Side-chain replacements in a minibinder against a lysozyme inhibitor domain protein

The target is a C-type lysozyme inhibitor domain-containing protein from unclassified Gammaproteobacteria, and the sequence here may be one domain of it. The site is a largely nonpolar face formed by several strands and their adjoining loops.

Target sequence: MRYGIYTLFIALWTTACYAAPNFTGIYKCKGFDPYLNKEYSGTIRIIPQNTVYSLEMEYNTGDKAIGTGGLYDDNTIAVVFQNVKDLKKVGLERYSYSQDHLSIQGYWVYLGQDKLGKEVCEKM

Starting minibinder, 94 residues: SKEEEKEIIIDIIQTQLVILLKLIKKAKDKEEKEKYFELFKAILDFLLSISGGDPDDYKKAFKSKDPDEQFDFAVDYLSKNFPDRKKKFEKLKK

Co-folded model of the target and the binder:
Amino acid sequence: MRYGIYTLFIALWTTACYAAPNFTGIYKCKGFDPYLNKEYSGTIRIIPQNTVYSLEMEYNTGDKAIGTGGLYDDNTIAVVFQNVKDLKKVGLERYSYSQDHLSIQGYWVYLGQDKLGKEVCEKM
Amino acid sequence: SKEEEKEIIIDIIQTQLVILLKLIKKAKDKEEKEKYFELFKAILDFLLSISGGDPDDYKKAFKSKDPDEQFDFAVDYLSKNFPDRKKKFEKLKK
């Protein structure tokens, strides 16, 4: 799989319009990494950038990732992310608001892989 | 279960493909559309690999150099082969 292509395309997702601020904010997250079989915690910052969201992710493992997210509907964004320290770790993530709109639930997978990661985030 | 997790992974990928088609529709020119289509094709390859699909069929949709034809083929292909999201894909043609 050619993961370098996705780094280039993440940088090319910007356009001239503002994304809706539905997901903007800083979130505390807890999740499970099925590739390491370990729980993790972290912080994500979601910032509108033209017609998409920019995501910055930082985890208690020392890992950091960046991502670009598009609004699928009023309650869901789809994210392409890449670990900044390990460029082969490229994946897809979907965040959806909980029914009470107090948290977002994330599901993620690395490209070309078949193990489902899970994450729940609360807005700070 | 493994079956439920695979379905969620497929759902994640399909959601991303809808977003890419929205970006293609809004793109300012052919060059920007072509860049989005390259990413779209890579993610579609992932979908087909995990769902057991045949990539040869969709390659015909991207032989045209006309982005509008590519867009229509992509929507039709996804609607036919992944009917769970048919309404989302077909809305993009409006």
């Amino acid at each position: 799989m050619r993961y370098g292509i996705y780094t280039l395309f993440i940088a090319l997702w910007t356009t001239a319009c503002y994304a809706a601020p539905n997901f903007t904010g800083i979130y505390k997250c807890k999740g499970f990494d099925p590739y390491l079989n370990k729980e993790y915690s972290g912080t994500i910052r979601i910032i509108p950038q033209n017609t998409v969201y920019s995501l910055e992710m930082e985890y208690n493992t020392g890992d950091k990732a960046i991502g670009t997210g598009g609004l699928y509907d009023d309650n869901t964004i789809a994210v392409v992310f890449q670990n900044v320290k390990d460029l082969k770790k490229v994946g897809l993530e979907r965040y959806s608001y909980s029914q009470d709109h107090l948290s977002i639930q994330g599901y993620w997978v690395y490209l070309g892989q078949d193990k489902l990661g899970k994450e729940v985030c609360e807005k700070m | 279960s493994k079956e439920e997790e695979k379905e969620i992974i497929i759902d994640i990928i399909q959601t991303q493909l809808v977003i890419l088609l929205k970006l293609i529709k809004k793109a300012k020119d052919k060059e920007e559309k072509e860049k989005y289509f390259e990413l779209f094709k890579a993610i579609l390859d992932f979908l087909l690999s995990i769902s057991g699909g045949d990539p040869d069929d969709y390659k015909k949709a991207f032989k045209s150099k006309d982005p509008d034809e590519q867009f229509d083929f992509a929507v039709d292909y996804l609607s036919k082969n992944f009917p769970d999201r048919k309404k989302k894909f077909e809305k993009l043609k409006k």

The binder lays its first helix across these strands, from target L116 and Y107 at one end, over L92, to G70 and Y72 at the other. Binder D11 forms a salt bridge with target R94, while I43 and F46 on the second helix also meet target L92. All structures and binding effects here come from calculation rather than experiment. Each candidate is made from the running best, initially the starting design, and compared with it.

1. I19->Q + L20->G gives a large predicted loss. Binder I19 rests against target G70 and Y72, whereas L20 has no regular partner, and the candidate cannot be placed on the target with confidence. Glutamine makes a packing position polar and glycine tends to loosen a helix, so either replacement could be responsible.

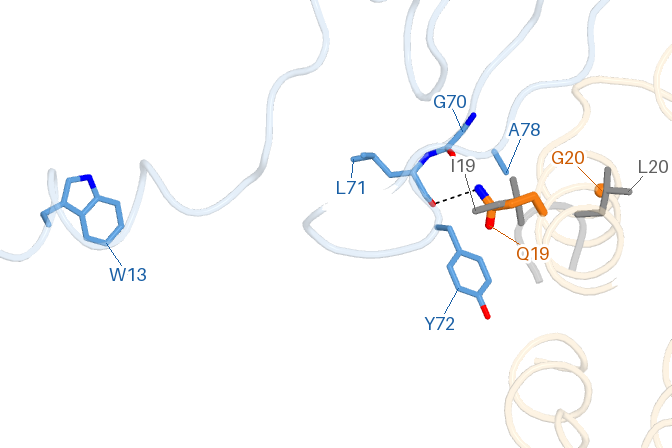
Binder I19->Q + L20->G beside target G70, Y72 and A78, with old side chains gray, new ones orange and target residues blue. Dashes in these pictures mark polar contacts in a single prediction; the text counts only contacts that most of the models share.

2. I19->E + E32->D also brings a large predicted loss, with no reliable pose. Binder E32 only grazes target T14 and T15, and aspartate keeps its charge. The likelier cause is the carboxylate at binder position 19, which would be costly to bury where isoleucine meets target G70 and Y72.

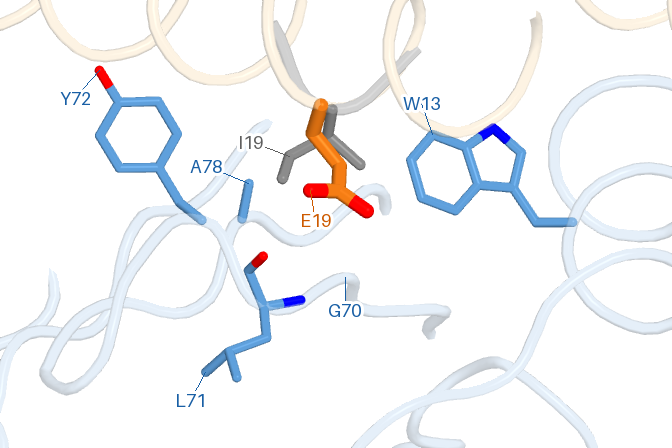
Binder I19->E with target G70, L71, Y72 and A78.

3. K35->F produces a large predicted loss. This second-helix lysine merely brushes target L12, yet with phenylalanine the binder has no dependable placement. So slight a contact does not explain the result.

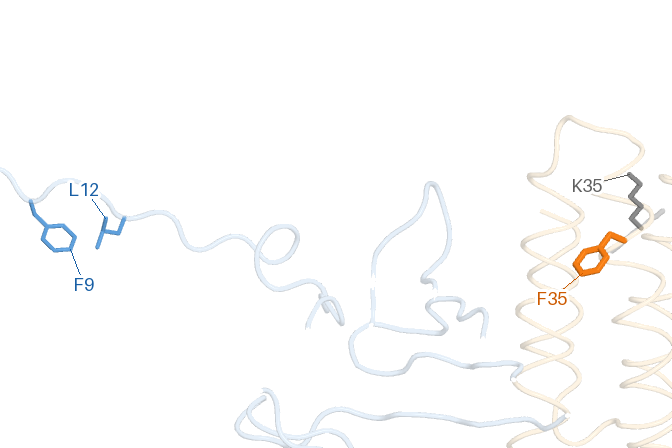
Binder K35->F near target F9 and L12.

4. With I12->A, the predicted loss is again large. Binder I12 sits in the middle of the site against target L92, E93 and Y107, and the alanine candidate has no convincing pose. A lone methyl group probably leaves too much of that central space unfilled.

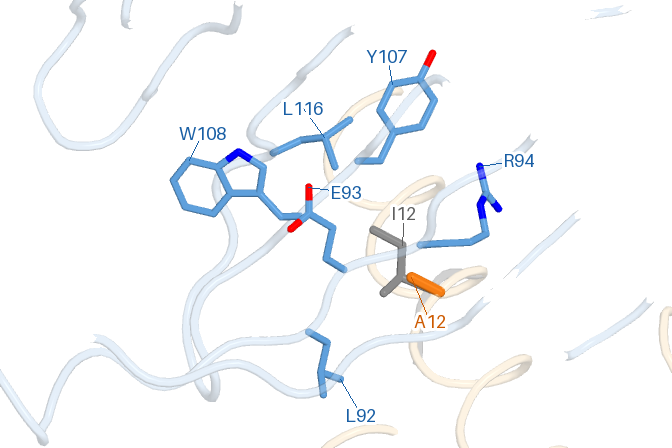
Binder I12->A, with the designs superposed, among target L92, E93, R94 and Y107.

5. T15->I delivers a large predicted gain. Threonine on the first helix contacts target Y72, and isoleucine keeps that contact while also reaching target R94. Exchanging the hydroxyl for more hydrocarbon plausibly suits both the tyrosine ring and the aliphatic stem of the arginine. This candidate becomes the running best.

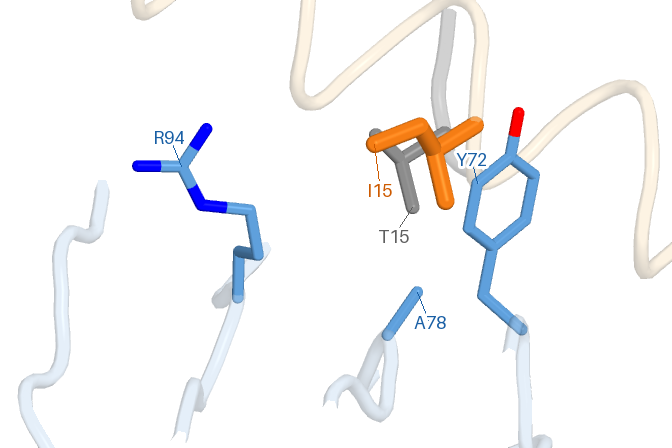
Binder T15->I with target Y72, A78 and R94.

6. I50->V leaves predicted binding about level and is not kept. Binder I50, on the second helix, only skims target Q113, and valine has no consistent contact. Elsewhere binder Q16 picks up target L92, without any clear net benefit.

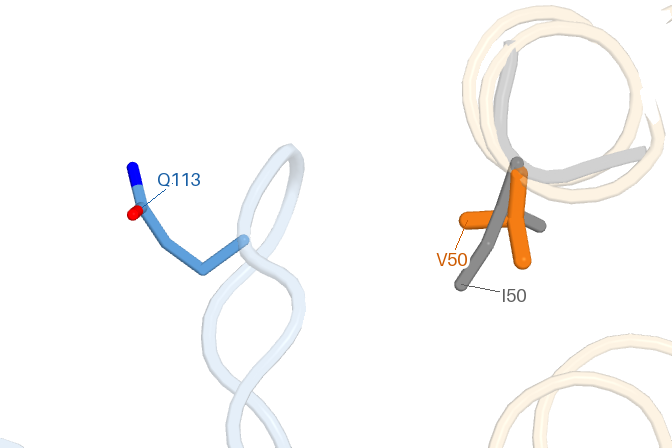
Binder I50->V near target Q113.

7. I19->D results in a predicted loss. Aspartate still meets target G70 but gives up the contact that isoleucine makes with Y72. This single replacement shows that binder position 19 matters in its own right, probably because a short, charged side chain covers the aromatic ring poorly.

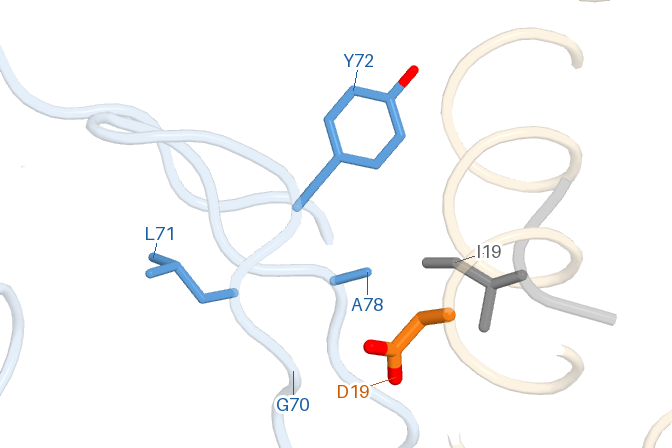
Binder I19->D beside target G70, L71, Y72 and A78.

8. E5->D makes little predicted difference, and E5 stays. Both acids lie against target L116 from the start of the binder's first helix, so this end of the interface seems to accept a side chain one carbon shorter.

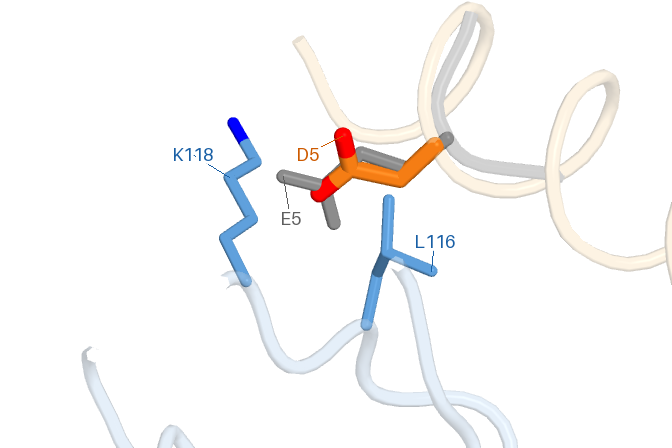
Binder E5->D with target L116 and K118.

9. A large predicted loss follows I12->Y. The isoleucine's fit against target L92, E93 and Y107 gives way to an uncertain pose. Since alanine fares badly here too, the space appears to call for a particular size and shape, and a rigid ring with a hydroxyl is probably more than it can hold.

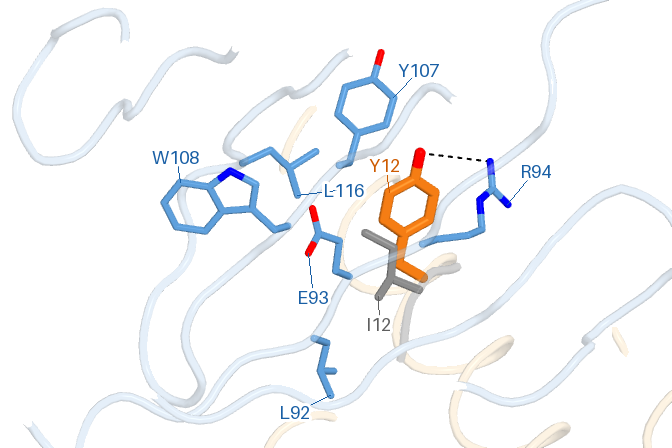
Binder I12->Y among target L92, E93, R94 and Y107.

10. I8->W causes a large predicted loss. Tryptophan retains the isoleucine's partners, target Y107 and L116, and adds R94, but the binder shifts and its I9 loses contact with target L116. The bulky indole seems to win its extra contact at the expense of how the helix sits.

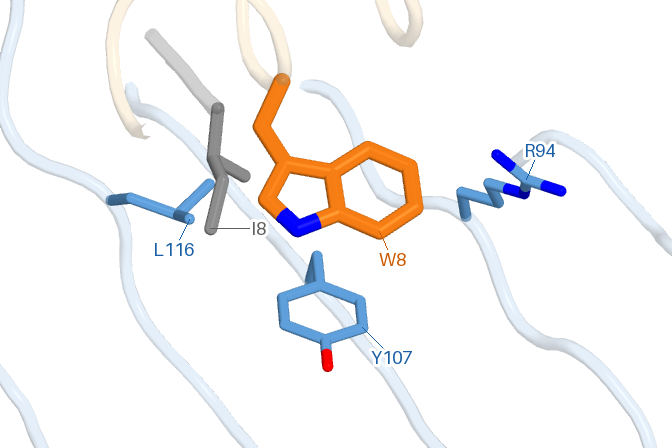
Binder I8->W with target R94, Y107 and L116.

11. For E5->Q + I8->E, the predicted loss is large. Binder Q5 keeps only a glancing contact with target L116. Binder E8 stays against L116 and forms a salt bridge with target R94, but no longer covers Y107. The new ion pair apparently cannot repay the lost packing, although the two replacements are not separated here.

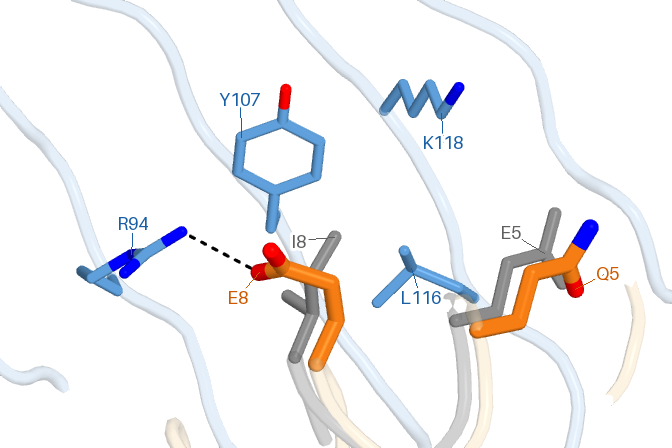
Binder E5->Q + I8->E near target R94, Y107, L116 and K118.

12. I19->V + E34->K yields a predicted gain. Valine keeps target G70 and Y72 and adds A78, while binder Q16 gains target L92 and binder K22 forms a hydrogen bond to the backbone of target Y72. Position 34 has no regular target contact with either charge. A slightly smaller nonpolar side chain at 19 may let the helix settle better, but an indirect effect of the charge reversal cannot be excluded. Both replacements join I15 in the running best.

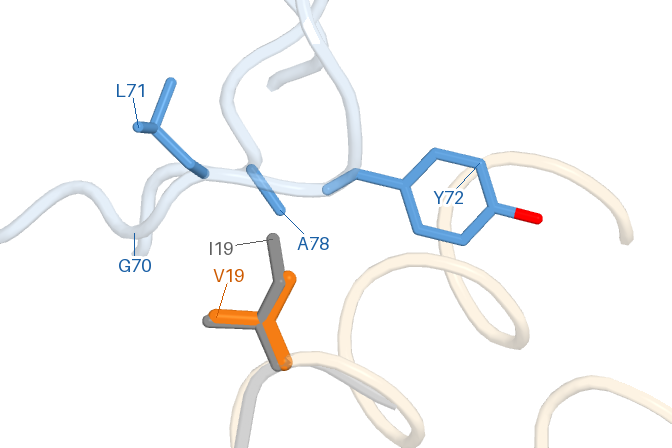
Binder I19->V, with the designs superposed, beside target G70, Y72 and A78.

13. E38->W + L39->S is roughly neutral in the prediction and is not carried forward. Binder E38 leans on target L8, and binder L39 on target I5 and V80, whereas neither new side chain holds a contact. These second-helix contacts, mostly with the target's N-terminal stretch, appear to contribute little.

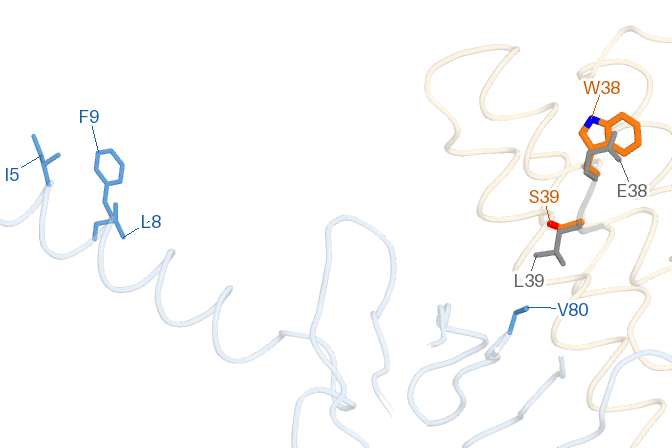
Binder E38->W + L39->S with target I5, L8, F9 and V80.

14. K26->N brings neither a predicted gain nor a loss, so K26 remains. The position lies late in the binder's first helix, where neither lysine nor asparagine engages the target consistently.

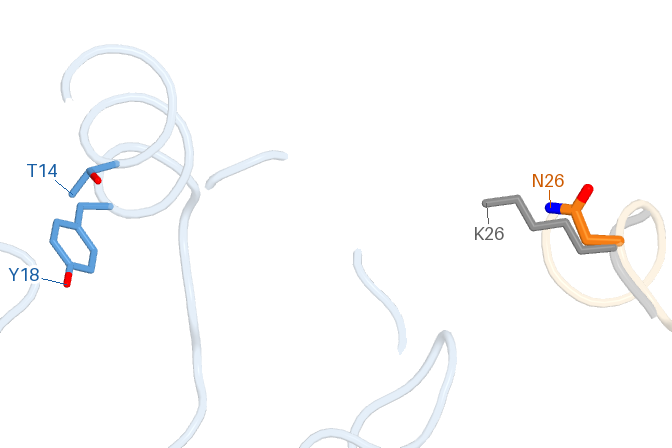
Binder K26->N shown with target T14 and Y18.

15. After E32->D + K35->R, predicted binding is about the same and the running best stands. Binder position 32 loses a faint touch on target W13 and T14, and position 35 has no lasting contact before or after. Both replacements preserve charge at the margin of the interface, which may be why they are tolerated.

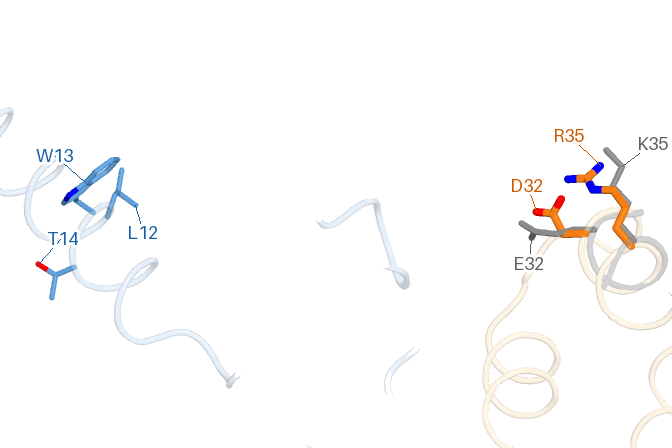
Binder E32->D + K35->R near target L12, W13 and T14.

16. K26->T + I43->T leaves the prediction essentially unchanged, and neither is kept. Binder position 26 again lacks a partner, while position 43 goes from resting on target L92 to scarcely reaching it. In the running best, binder I12, I13, Q16 and F46 also surround that leucine, perhaps making I43 dispensable.

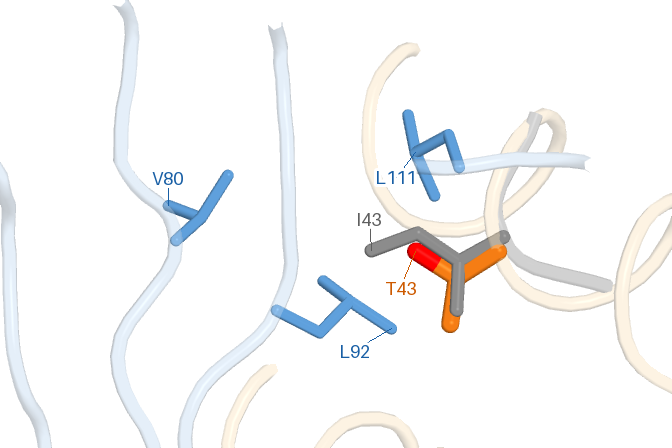
Binder I43->T with target V80, L92 and L111.

17. K35->F + Y36->L comes out as a predicted loss. Binder Y36 lies against target L12 and hydrogen bonds to its backbone, and leucine does neither. Position 35 has no regular contact either way, but K35->F alone is harmful in candidate 3, so the loss cannot be assigned simply to the missing tyrosine.

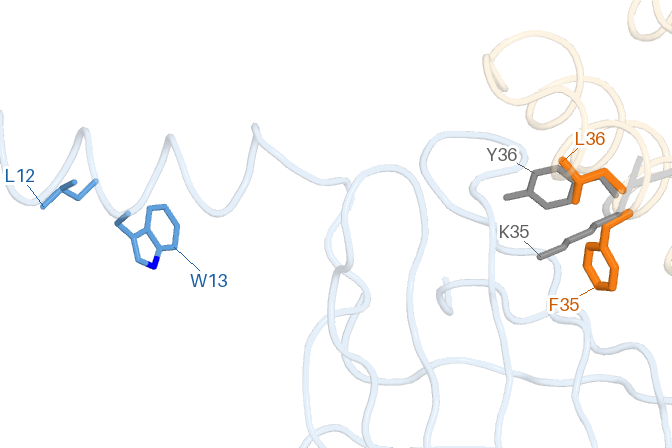
Binder K35->F + Y36->L beside target L12 and W13.

18. Y36->F has no appreciable predicted effect, and tyrosine stays. Phenylalanine gives up the hydrogen bond but remains against target L12 and adds target F9. The hydroxyl therefore looks unnecessary, either because the ring does most of the work or because the added packing compensates.

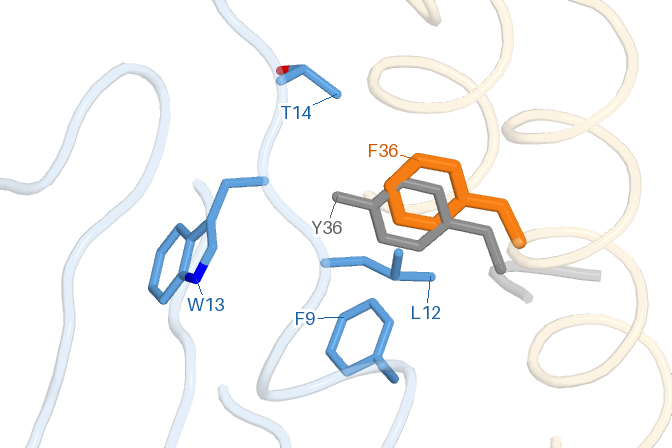
Binder Y36->F with target F9, L12, W13 and T14.

19. With E38->D, predicted binding holds about steady and the running best is retained. The shorter acid hardly reaches target L8, and binder Q16 loses target L92. Neither contact seems decisive, in keeping with the tolerance of tryptophan at position 38 in candidate 13.

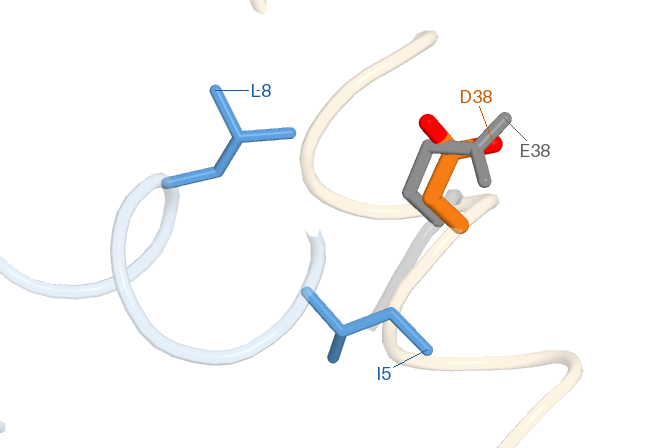
Binder E38->D near target I5 and L8.

The best design overall is candidate 12, which carries T15->I + I19->V + E34->K. It shows a large predicted gain over the start, and its interface is modelled with confidence.

Final sequence: SKEEEKEIIIDIIQIQLVVLLKLIKKAKDKEEKKKYFELFKAILDFLLSISGGDPDDYKKAFKSKDPDEQFDFAVDYLSKNFPDRKKKFEKLKK

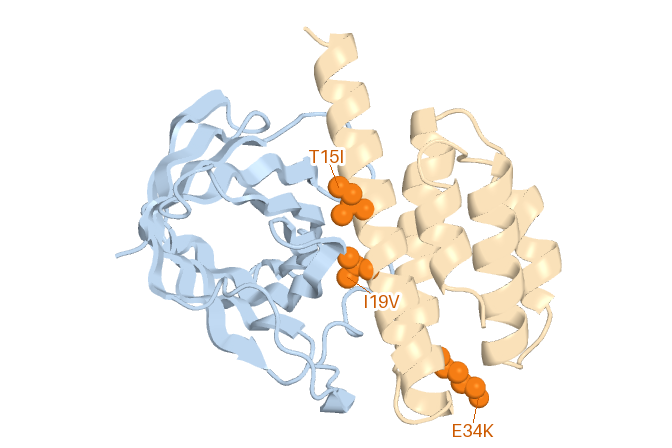
The whole final complex, with the target pale blue, the binder pale orange and side chains that differ from the start as orange spheres.

Against this target, the predictions favor a first helix that presents medium-sized, branched nonpolar side chains to the strands. Binder I8 suits target Y107 and L116, and binder I12 suits target L92, E93 and Y107. Isoleucine at binder position 15, spanning target Y72 and R94, gives the clearest predicted gain. Position 19 does well with isoleucine or valine against target G70 and Y72, with valine ahead when accompanied by K34. The binder's D11 salt bridge and its I9, I13, Q16, V18 and F46 contacts are present in both the starting and final models, but no replacement tests them.

On the second helix, the predictions are consistent with keeping an aromatic ring at 36 and a basic residue at 35, while 38, 39, 43 and 50 tolerate the replacements tried. They disfavor alanine or tyrosine at 12, tryptophan and probably glutamate at 8, an acidic side chain at 19, and phenylalanine at 35. Along the first helix, a close nonpolar fit appears to matter more than extra bulk or an added salt bridge.